Q: The target is a hydrolase from Staphylococcaceae, with this sequence: MSPALGGWKGSSFLQKYEEDKERLLQEGKIEETAKLNYKTWIPRNRDAELINADVKQLVVDMQLKFLIKPEAKNSCEEIKNEDHILQLKNIRIPVLIINGEYDVEDFHDISEVMIKEIPYVKKITMPNTAHLANLESPKQFLNLISDFFLDNAN

The starting design is a 65-residue minibinder: MSLRELLRREGIVVLINDPDDPGFAIDVDELLDPESPARAIIFLGSEGAYPENERIIREAIRRRH

Computed backbone of the complex, before any changes:
């Protein structure tokens, strides 16, 4: 299993997802894998009928394109890092952390560790979005990134 | 020019989860390099939408100028 941050252990939810994904890929079930990815990462505990249908189609189509490429196999390479968690306090530059509100809890837990340990950090939670918040709210994502670039550009 | 190379020229690091796996993989080593850019964004989402991410990030860089 690939850790999200060096030294972080994935929840049982993520471990099961990775097992299901790997099984589908080994069985050559690319379309089913893309649908599993959408179902796992986008609706979360939200009303699936309220998720923009264009976003759903975009995610599924992009996953199908990625999953047929040889590079998809390399995406599971673990991060070679001994203890990134222990190094967070040594990050001396300003950091902006962006999460989707409904993202998998592991990522909110990771961001809480980063907020605690990184000296100059700000976290923004994008409302009514999940793991692919940039696709669900592209204008807000652009504005957040742009504001951070301008506010900290010197 | 690659997006990563462009960001380094601009003094920015953007850490985005693994583009080919919507799970997670964050590598903070770039933020520990003494020659690292002056600031960083950590997006805990995925680059699974890489073309859209790149377009948006490039637009944000363009607005900086």
């Amino acid at each position: 299993m690939s850790p999200a941050l060096g030294g972080w252990k994935g929840s049982s939810f993520l471990q099961k997802y990775e097992e299901d994904k790997e099984r589908l890929l080994q069985e050559g079930k690319i379309e089913e894998t893309a649908k599993l990815n959408y179902k796992t990462w986008i609706p979360r505990n939200r009303d699936a009928e309220l998720i923009n249908a264009d976003v759903k189609q975009l995610v599924v189509d992009m996953q199908l394109k990625f999953l047929i490429k040889p590079e998809a196999k390399n995406s599971c390479e673990e991060i070679k890092n001994e203890d990134h968690i222990l190094q967070l306090k040594n990050i001396r530059i300003p950091v902006l952390i962006i999460n989707g509100e409904y993202d998998v809890e592991d990522f909110h837990d990771i961001s809480e560790v980063m907020i605690k340990e990184i000296p100059y950090v700000k976290k923004i939670t994008m409302p009514n979005t999940a793991h692919l918040a940039n696709l669900e709210s592209p204008k807000q994502f652009l504005n957040l990134i742009s504001d951070f670039f301008l506010d900290n550009a010197n | 020019m690659s997006l990563r190379e462009l960001l380094r020229r601009e003094g920015i690091v953007v850490l985005i989860n693994d583009p080919d796996d919507p799970g997670f993989a964050i590598d903070v080593d770039e933020l520990l390099d003494p020659e690292s850019p002056a600031r960083a964004i950590i997006f805990l989402g995925s680059e699974g939408a890489y073309p859209e991410n790149e377009r948006i990030i490039r637009e944000a860089i363009r607005r900086r100028h």

Where does it sit?

A: Its second strand pairs with the target's backbone at Pro94, Leu96 and Ile98. Its second helix lies against target His84 and Ile91, and its third covers a hydrophobic helix bearing target Phe141, Leu142 and Phe149. All structures and binding effects here are computed predictions, not measurements.

Q: What do I16W, V28L and E47F do together?

A: Binder Val28, in the second helix, rests on target His84, while Ile16 in the first strand and Glu47 in a loop have no stable partner. The variant is predicted to bind better and becomes the running best. Leu28 reaches target Leu88 as well as His84, Phe47 grazes target Asn134, and Trp16 makes no lasting contact. The longer leucine may fill space better, but its share cannot be separated from the others'.

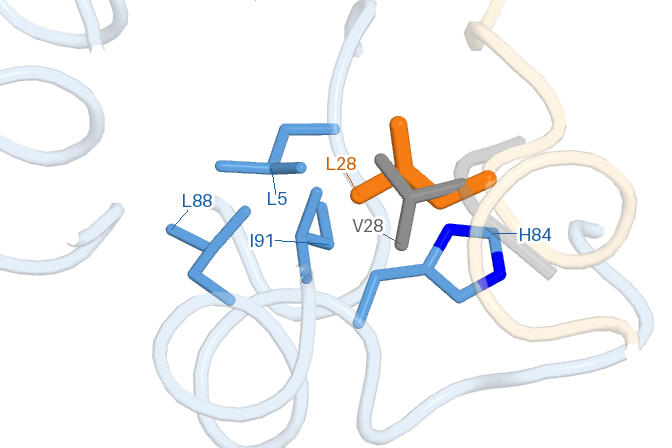
V28L, with the old side chain gray, the new one orange, and target Leu5, His84, Leu88 and Ile91 blue. Here and below, any dashes link polar atoms that lie close in one sampled model; the description keeps to bonds found in a majority of the models.

Q: What about S46I?

A: Binder loop residue Ser46 shares a backbone hydrogen bond with target His131. The ranking is essentially unchanged, so serine stays. Ile46 keeps that bond and meets target Asn134 and Phe141, but binder Phe43 loses target Ala133 and Asn134. The gains and losses may cancel.

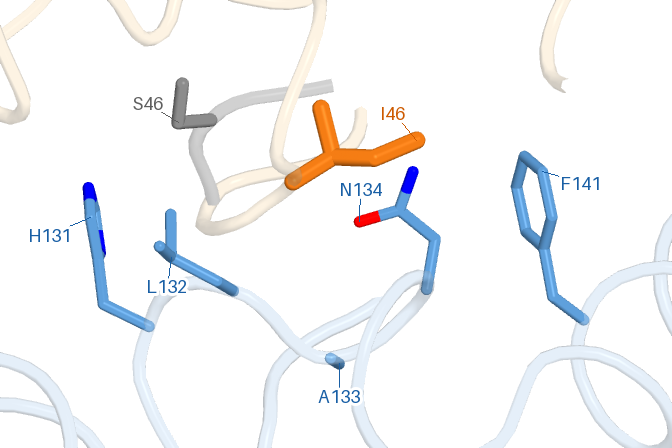
S46I beside target His131, Asn134 and Phe141.

Q: And A38K?

A: Binder Ala38, in the loop before the pairing strand, only brushes target Ile93 and Pro94. This variant ranks about level with the running best and is not kept. Lysine touches the same pair just as lightly, suggesting that this side chain contributes little.

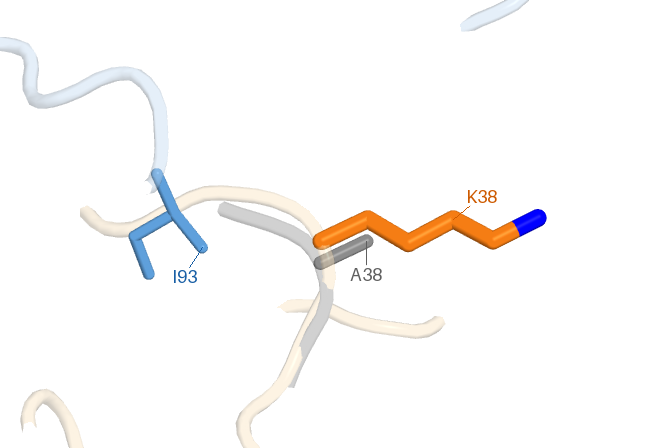
A38K near target Ile93.

Q: How do R39P, I42L and F47E fare?

A: In the binder's pairing strand, Arg39 lies against target Pro94 and Phe148 and bonds to Phe149's backbone. Ile42 contacts target Val95 and Met114 and pairs with Leu96 and Ile98, while Phe47 grazes target Asn134. The calculation strongly disfavors the variant. Pro39 meets target Pro94 and Asn152, Leu42 touches target Leu96 without the backbone bonds, and Glu47 skims target His131 and Leu132. Proline lacks an amide hydrogen and suits strands poorly, so it may disturb the pairing, though the other edits could contribute.

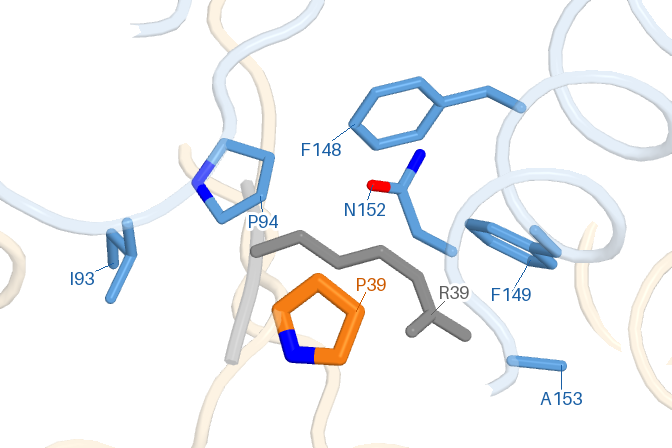
R39P among target Pro94, Phe148, Phe149 and Asn152.

Q: What happens with N17A?

A: Binder Asn17, in a loop, makes only glancing contact with target His131. The edit is expected to help and joins the running best. Ala17 settles against target Phe107 and bonds to His131 through its backbone, while binder Pro19 gains target Lys21, Trp41 and His131. The smaller side chain probably lets the whole loop lie closer.

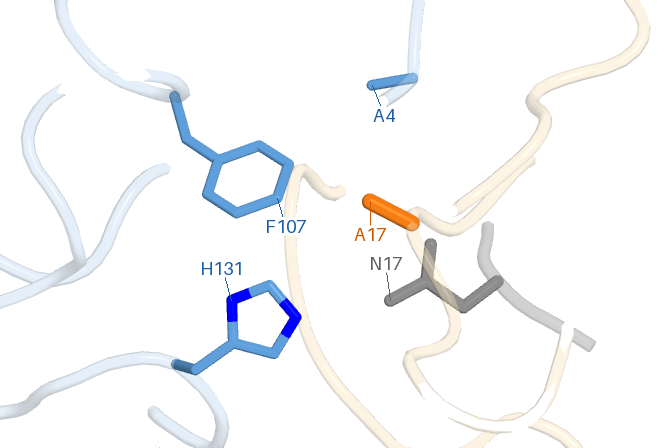
N17A with target Ala4, Phe107 and His131.

Q: What does F24I do?

A: Binder loop residue Phe24 nestles among target Met1, Pro3, Ala4, Tyr17, Trp41 and Phe107. The variant is predicted to bind more weakly. Ile24 merely brushes target Ser2, and binder Ala17 loses its contacts too. A broad aromatic ring seems to anchor this loop in a way that branched isoleucine cannot.

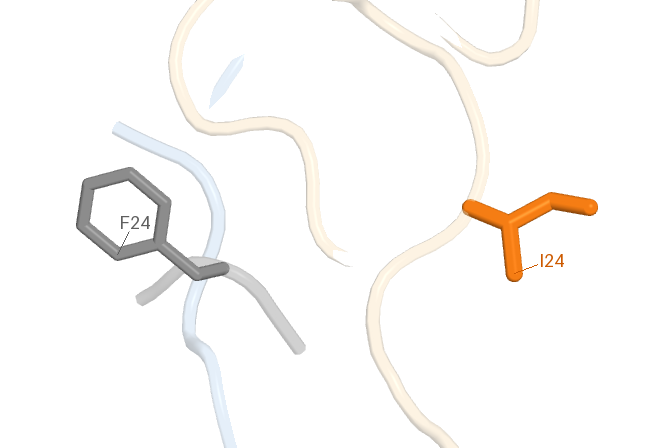
F24I, with the old binder laid onto the new pose.

Q: And P19F, P22R and N53A?

A: Binder Pro19 holds target Lys21, Trp41 and His131, nearby Pro22 skims target Ser75 and Glu78, and third-helix Asn53 hydrogen-bonds to target Asn134. This combination ranks lower. Phe19 moves to target Leu14 and Phe107, Arg22 makes only faint contacts, and Ala53 cannot form the side-chain bond. Removing prolines may loosen the loop, although the missing bond could also matter.

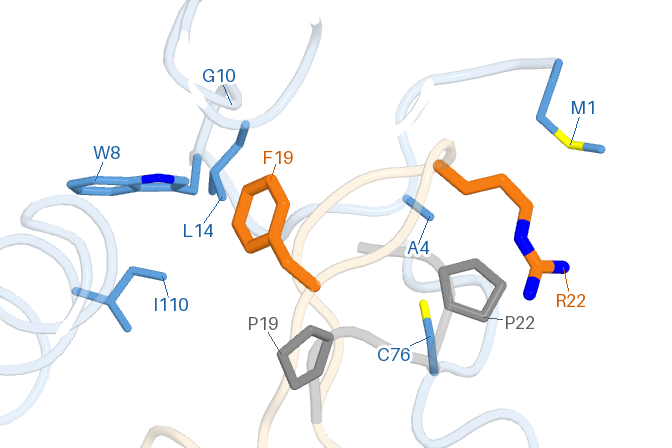
P19F and P22R near target Trp8, Leu14 and Cys76, with the old binder laid onto the new pose.

Q: What comes of A17S, R39P and Y50R?

A: Binder Ala17 engages target Phe107 and His131, and Arg39 lies on target Pro94, Phe148 and Phe149. Loop residue Tyr50 contacts target Val59, Met62 and Leu135. Predicted binding is far worse. The binder shifts, Ser17 has no stable partner, Pro39 trades target Phe149 for Asn152, and Arg50 meets target Leu58. Proline in the strand is again a plausible cause, but again it comes with other edits.

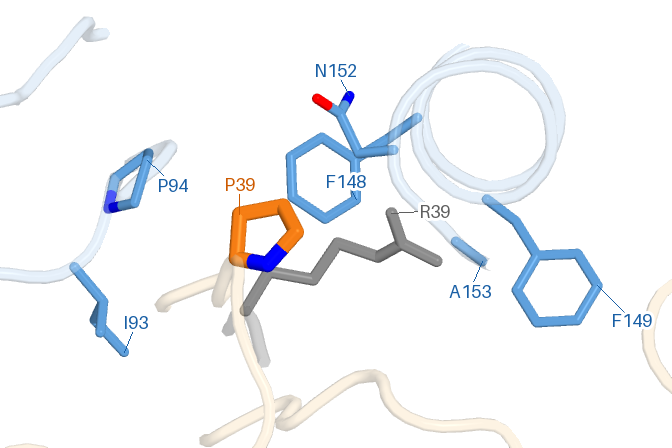
R39P beside target Pro94, Phe148 and Asn152.

Q: How about I12V, I26V and A40G?

A: Binder Ile12, in the first strand, touches target Phe149, loop residue Ile26 touches target Ala4, and Ala40 pairs with target Pro94 and Leu96. The calculation disfavors this set. Val12 keeps its contact, but Val26 disengages and Gly40 loses the backbone bonds. Flexible glycine may fray the strand, and valine may be too short at position 26.

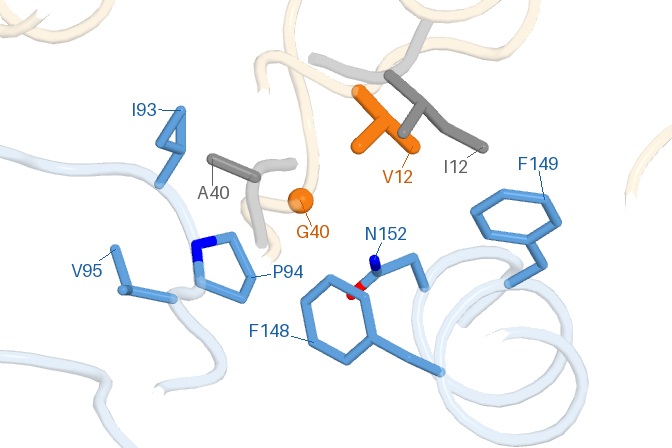
A40G and I12V near target Pro94, Phe148 and Phe149.

Q: What is predicted for A17H, I42Q and F47N?

A: Binder Ala17 sits against target Phe107, Ile42 against target Val95 and Met114, and Phe47 now against target Asn37, Gln63 and Leu132. The variant ranks far lower. It cannot be placed reliably on the target, so its contacts are unknown. Each edit puts a polar group where a nonpolar one was packed, which may explain the loss.

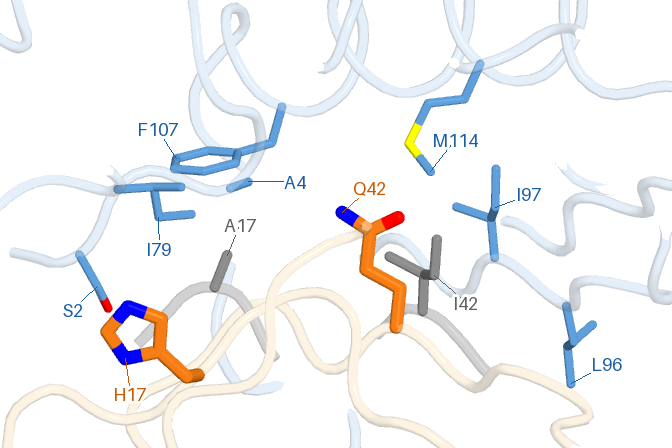
I42Q and A17H with target Leu96, Ile97, Phe107 and Met114.

Q: And I12K, F24E and D29P?

A: Binder Ile12 touches target Phe149, Phe24 sits among target Tyr17, Trp41 and Phe107, and second-helix Asp29 hydrogen-bonds to target Asn81 and His84. These edits are expected to hurt badly. Lys12 still reaches its partner, but Glu24 and Pro29 hold nothing steadily. Losing the ring is a likely cause, given F24I, and proline may also strain the helix.

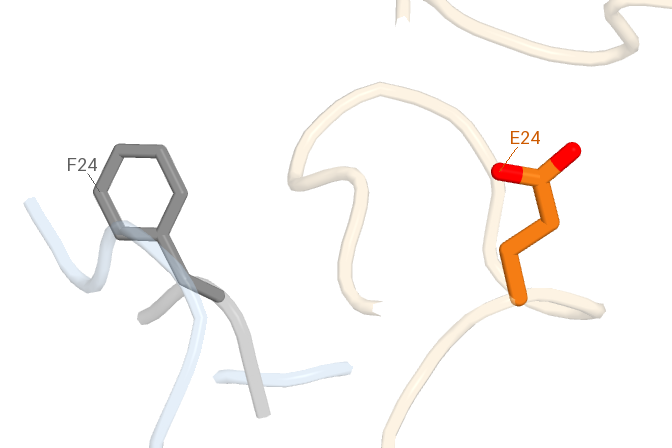
F24E, with the old binder superimposed on the new pose.

Q: What do R39G, L44N and Y50S change?

A: Binder Leu44, just past the pairing strand, fits among target Ile97, Asn99, Phe107 and Ser111 and bonds to Ile98's backbone. Arg39 covers target Pro94, Phe148 and Phe149, and Tyr50 covers target Val59, Met62 and Leu135. Much weaker binding is predicted. The binder moves, Gly39 and Ser50 keep only light contacts, and Asn44 bonds to target Asp103 but loses the backbone pairing. That polar bond probably cannot repay the combined loss of packing.

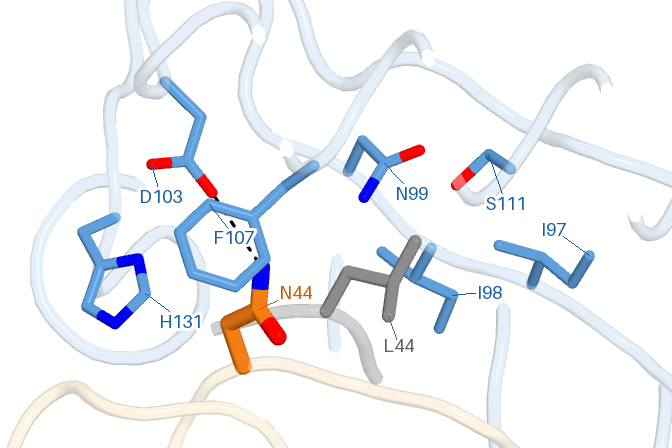
L44N among target Ile97, Ile98, Asp103 and Phe107.

Q: Where do G23V, D29L and F43L rank?

A: Binder loop residue Gly23 pairs with target Ala4's backbone, and Asp29 bonds to target Asn81 and His84. Phe43, in the pairing strand, contacts target Ile98, Ala133, Asn134 and Phe141. The variant falls below the running best. Val23 disengages, Leu29 lies on target His84 and Gln87, and Leu43 retains only target Ile98 and Phe141. The loop may need glycine's backbone freedom, or leucine may underfill the ring's space.

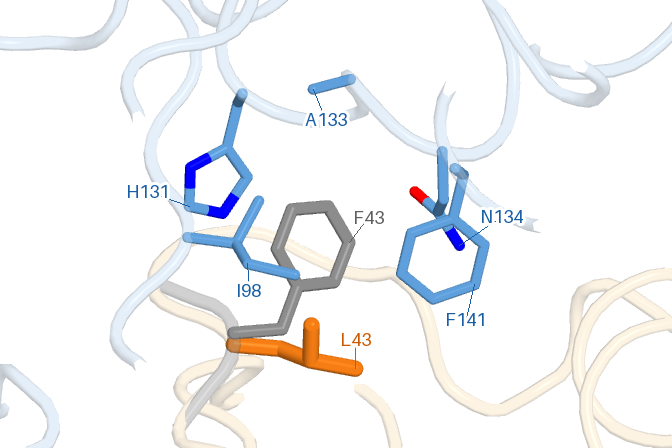
F43L with target Ile98, Ala133, Asn134 and Phe141.

Q: What about I56E?

A: Binder Ile56, in the third helix, rests on target Phe141 and Leu142. This variant is predicted to bind worse. Glu56 keeps only Leu142, and its carboxylate is probably costly to strip of water against such a hydrophobic surface.

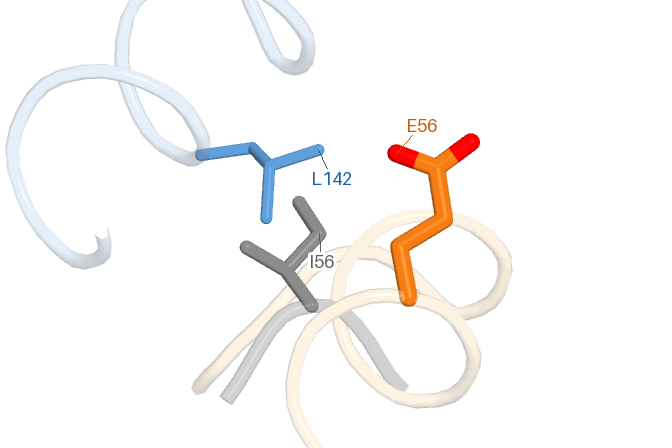
I56E beside target Leu142, with the old binder laid onto the new pose.

Q: How do D29S, I41V and Y50D fare?

A: Binder Asp29 bonds to target Asn81 and His84, and Tyr50 contacts target Val59, Met62 and Leu135. Ile41, in the pairing strand, meets target Leu96, Ile145, Phe148 and Phe149. The calculation favors the variant, and all three edits enter the running best. Ser29 has no stable partner, Val41 loses target Phe149, and Asp50 only skims the surface. Binder Pro22 gains target Ile79 and binder Phe47 gains target Met62, but the contacts do not clearly explain the improvement.

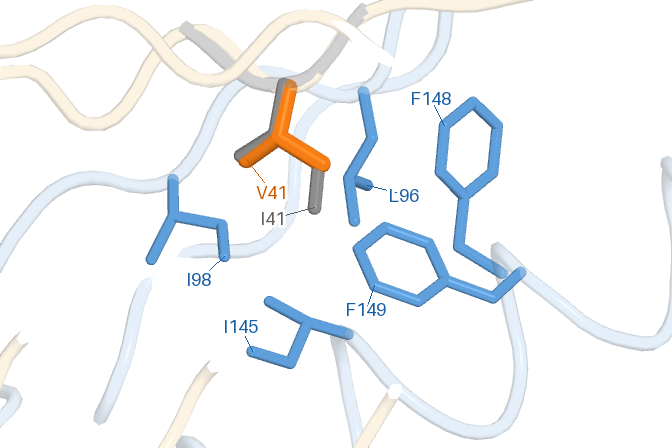
I41V among target Leu96, Ile145, Phe148 and Phe149.

Q: And W16E, S29D and R55E?

A: Binder Trp16, Ser29 and third-helix Arg55 all lack lasting target contacts. The variant is heavily disfavored by the calculation. Asp29 regains a bond to target His84 and neither glutamate finds a partner, while the pose shifts and binder Ala17 loses its hold. Earlier running bests tolerated Asp29, so the glutamates may be unsettling the binder's fold or charge balance.

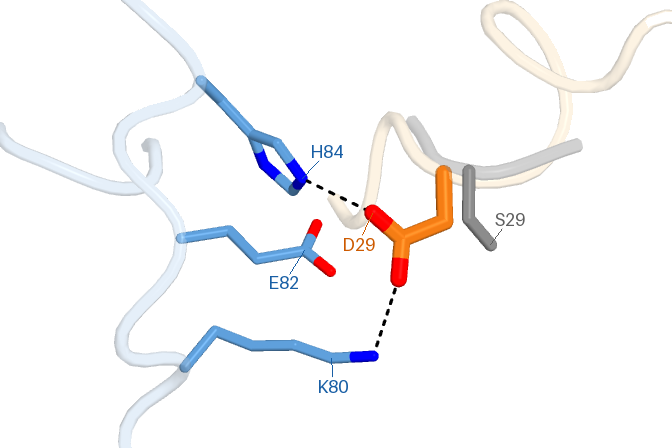
S29D near target Lys80, Glu82 and His84.

Q: Which design ranks highest overall?

A: The one carrying I16W, N17A, V28L, D29S, I41V, E47F and Y50D. It is predicted to bind far better than the start, with a confidently modelled interface.

Its sequence is: MSLRELLRREGIVVLWADPDDPGFAIDLSELLDPESPARAVIFLGSFGADPENERIIREAIRRRH

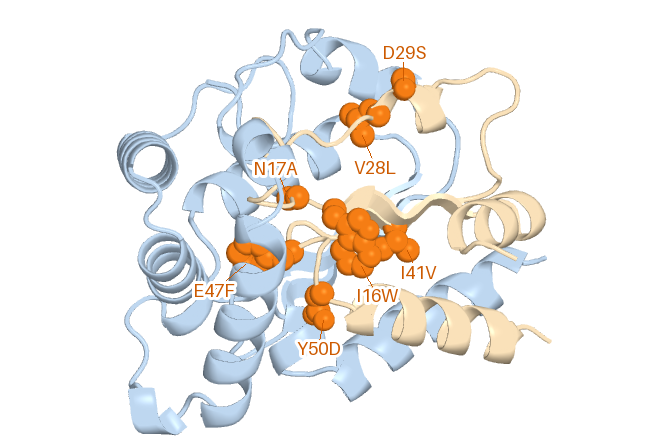
The final complex, with the target pale blue, the binder pale orange, and side chains that differ from the start as orange spheres.

Q: What does this target want from a binder?

A: The predictions favor an intact pairing strand with hydrophobic side chains on both faces. Binder Ala40, Ile42 and Leu44 supply the backbone bonds, while Val41, Ile42, Phe43 and Leu44 cover the surrounding surface. Beside them, binder position 56 does better with a nonpolar side chain against target Phe141 and Leu142.

They also favor a closely fitting binder loop, with small Ala17 and aromatic Phe24 against target Phe107, both supported by single edits. The hydrogen bonds from binder positions 29 and 50 appear dispensable.

The clearest things to avoid are losing the ring at binder position 24 and placing an acid at 56. Less certainly, because the edits came in groups, the predictions argue against proline or glycine in the pairing strand, polar residues at 42 and 44, replacing the loop's Pro19, Pro22 or Gly23, and adding acids at 16 and 55.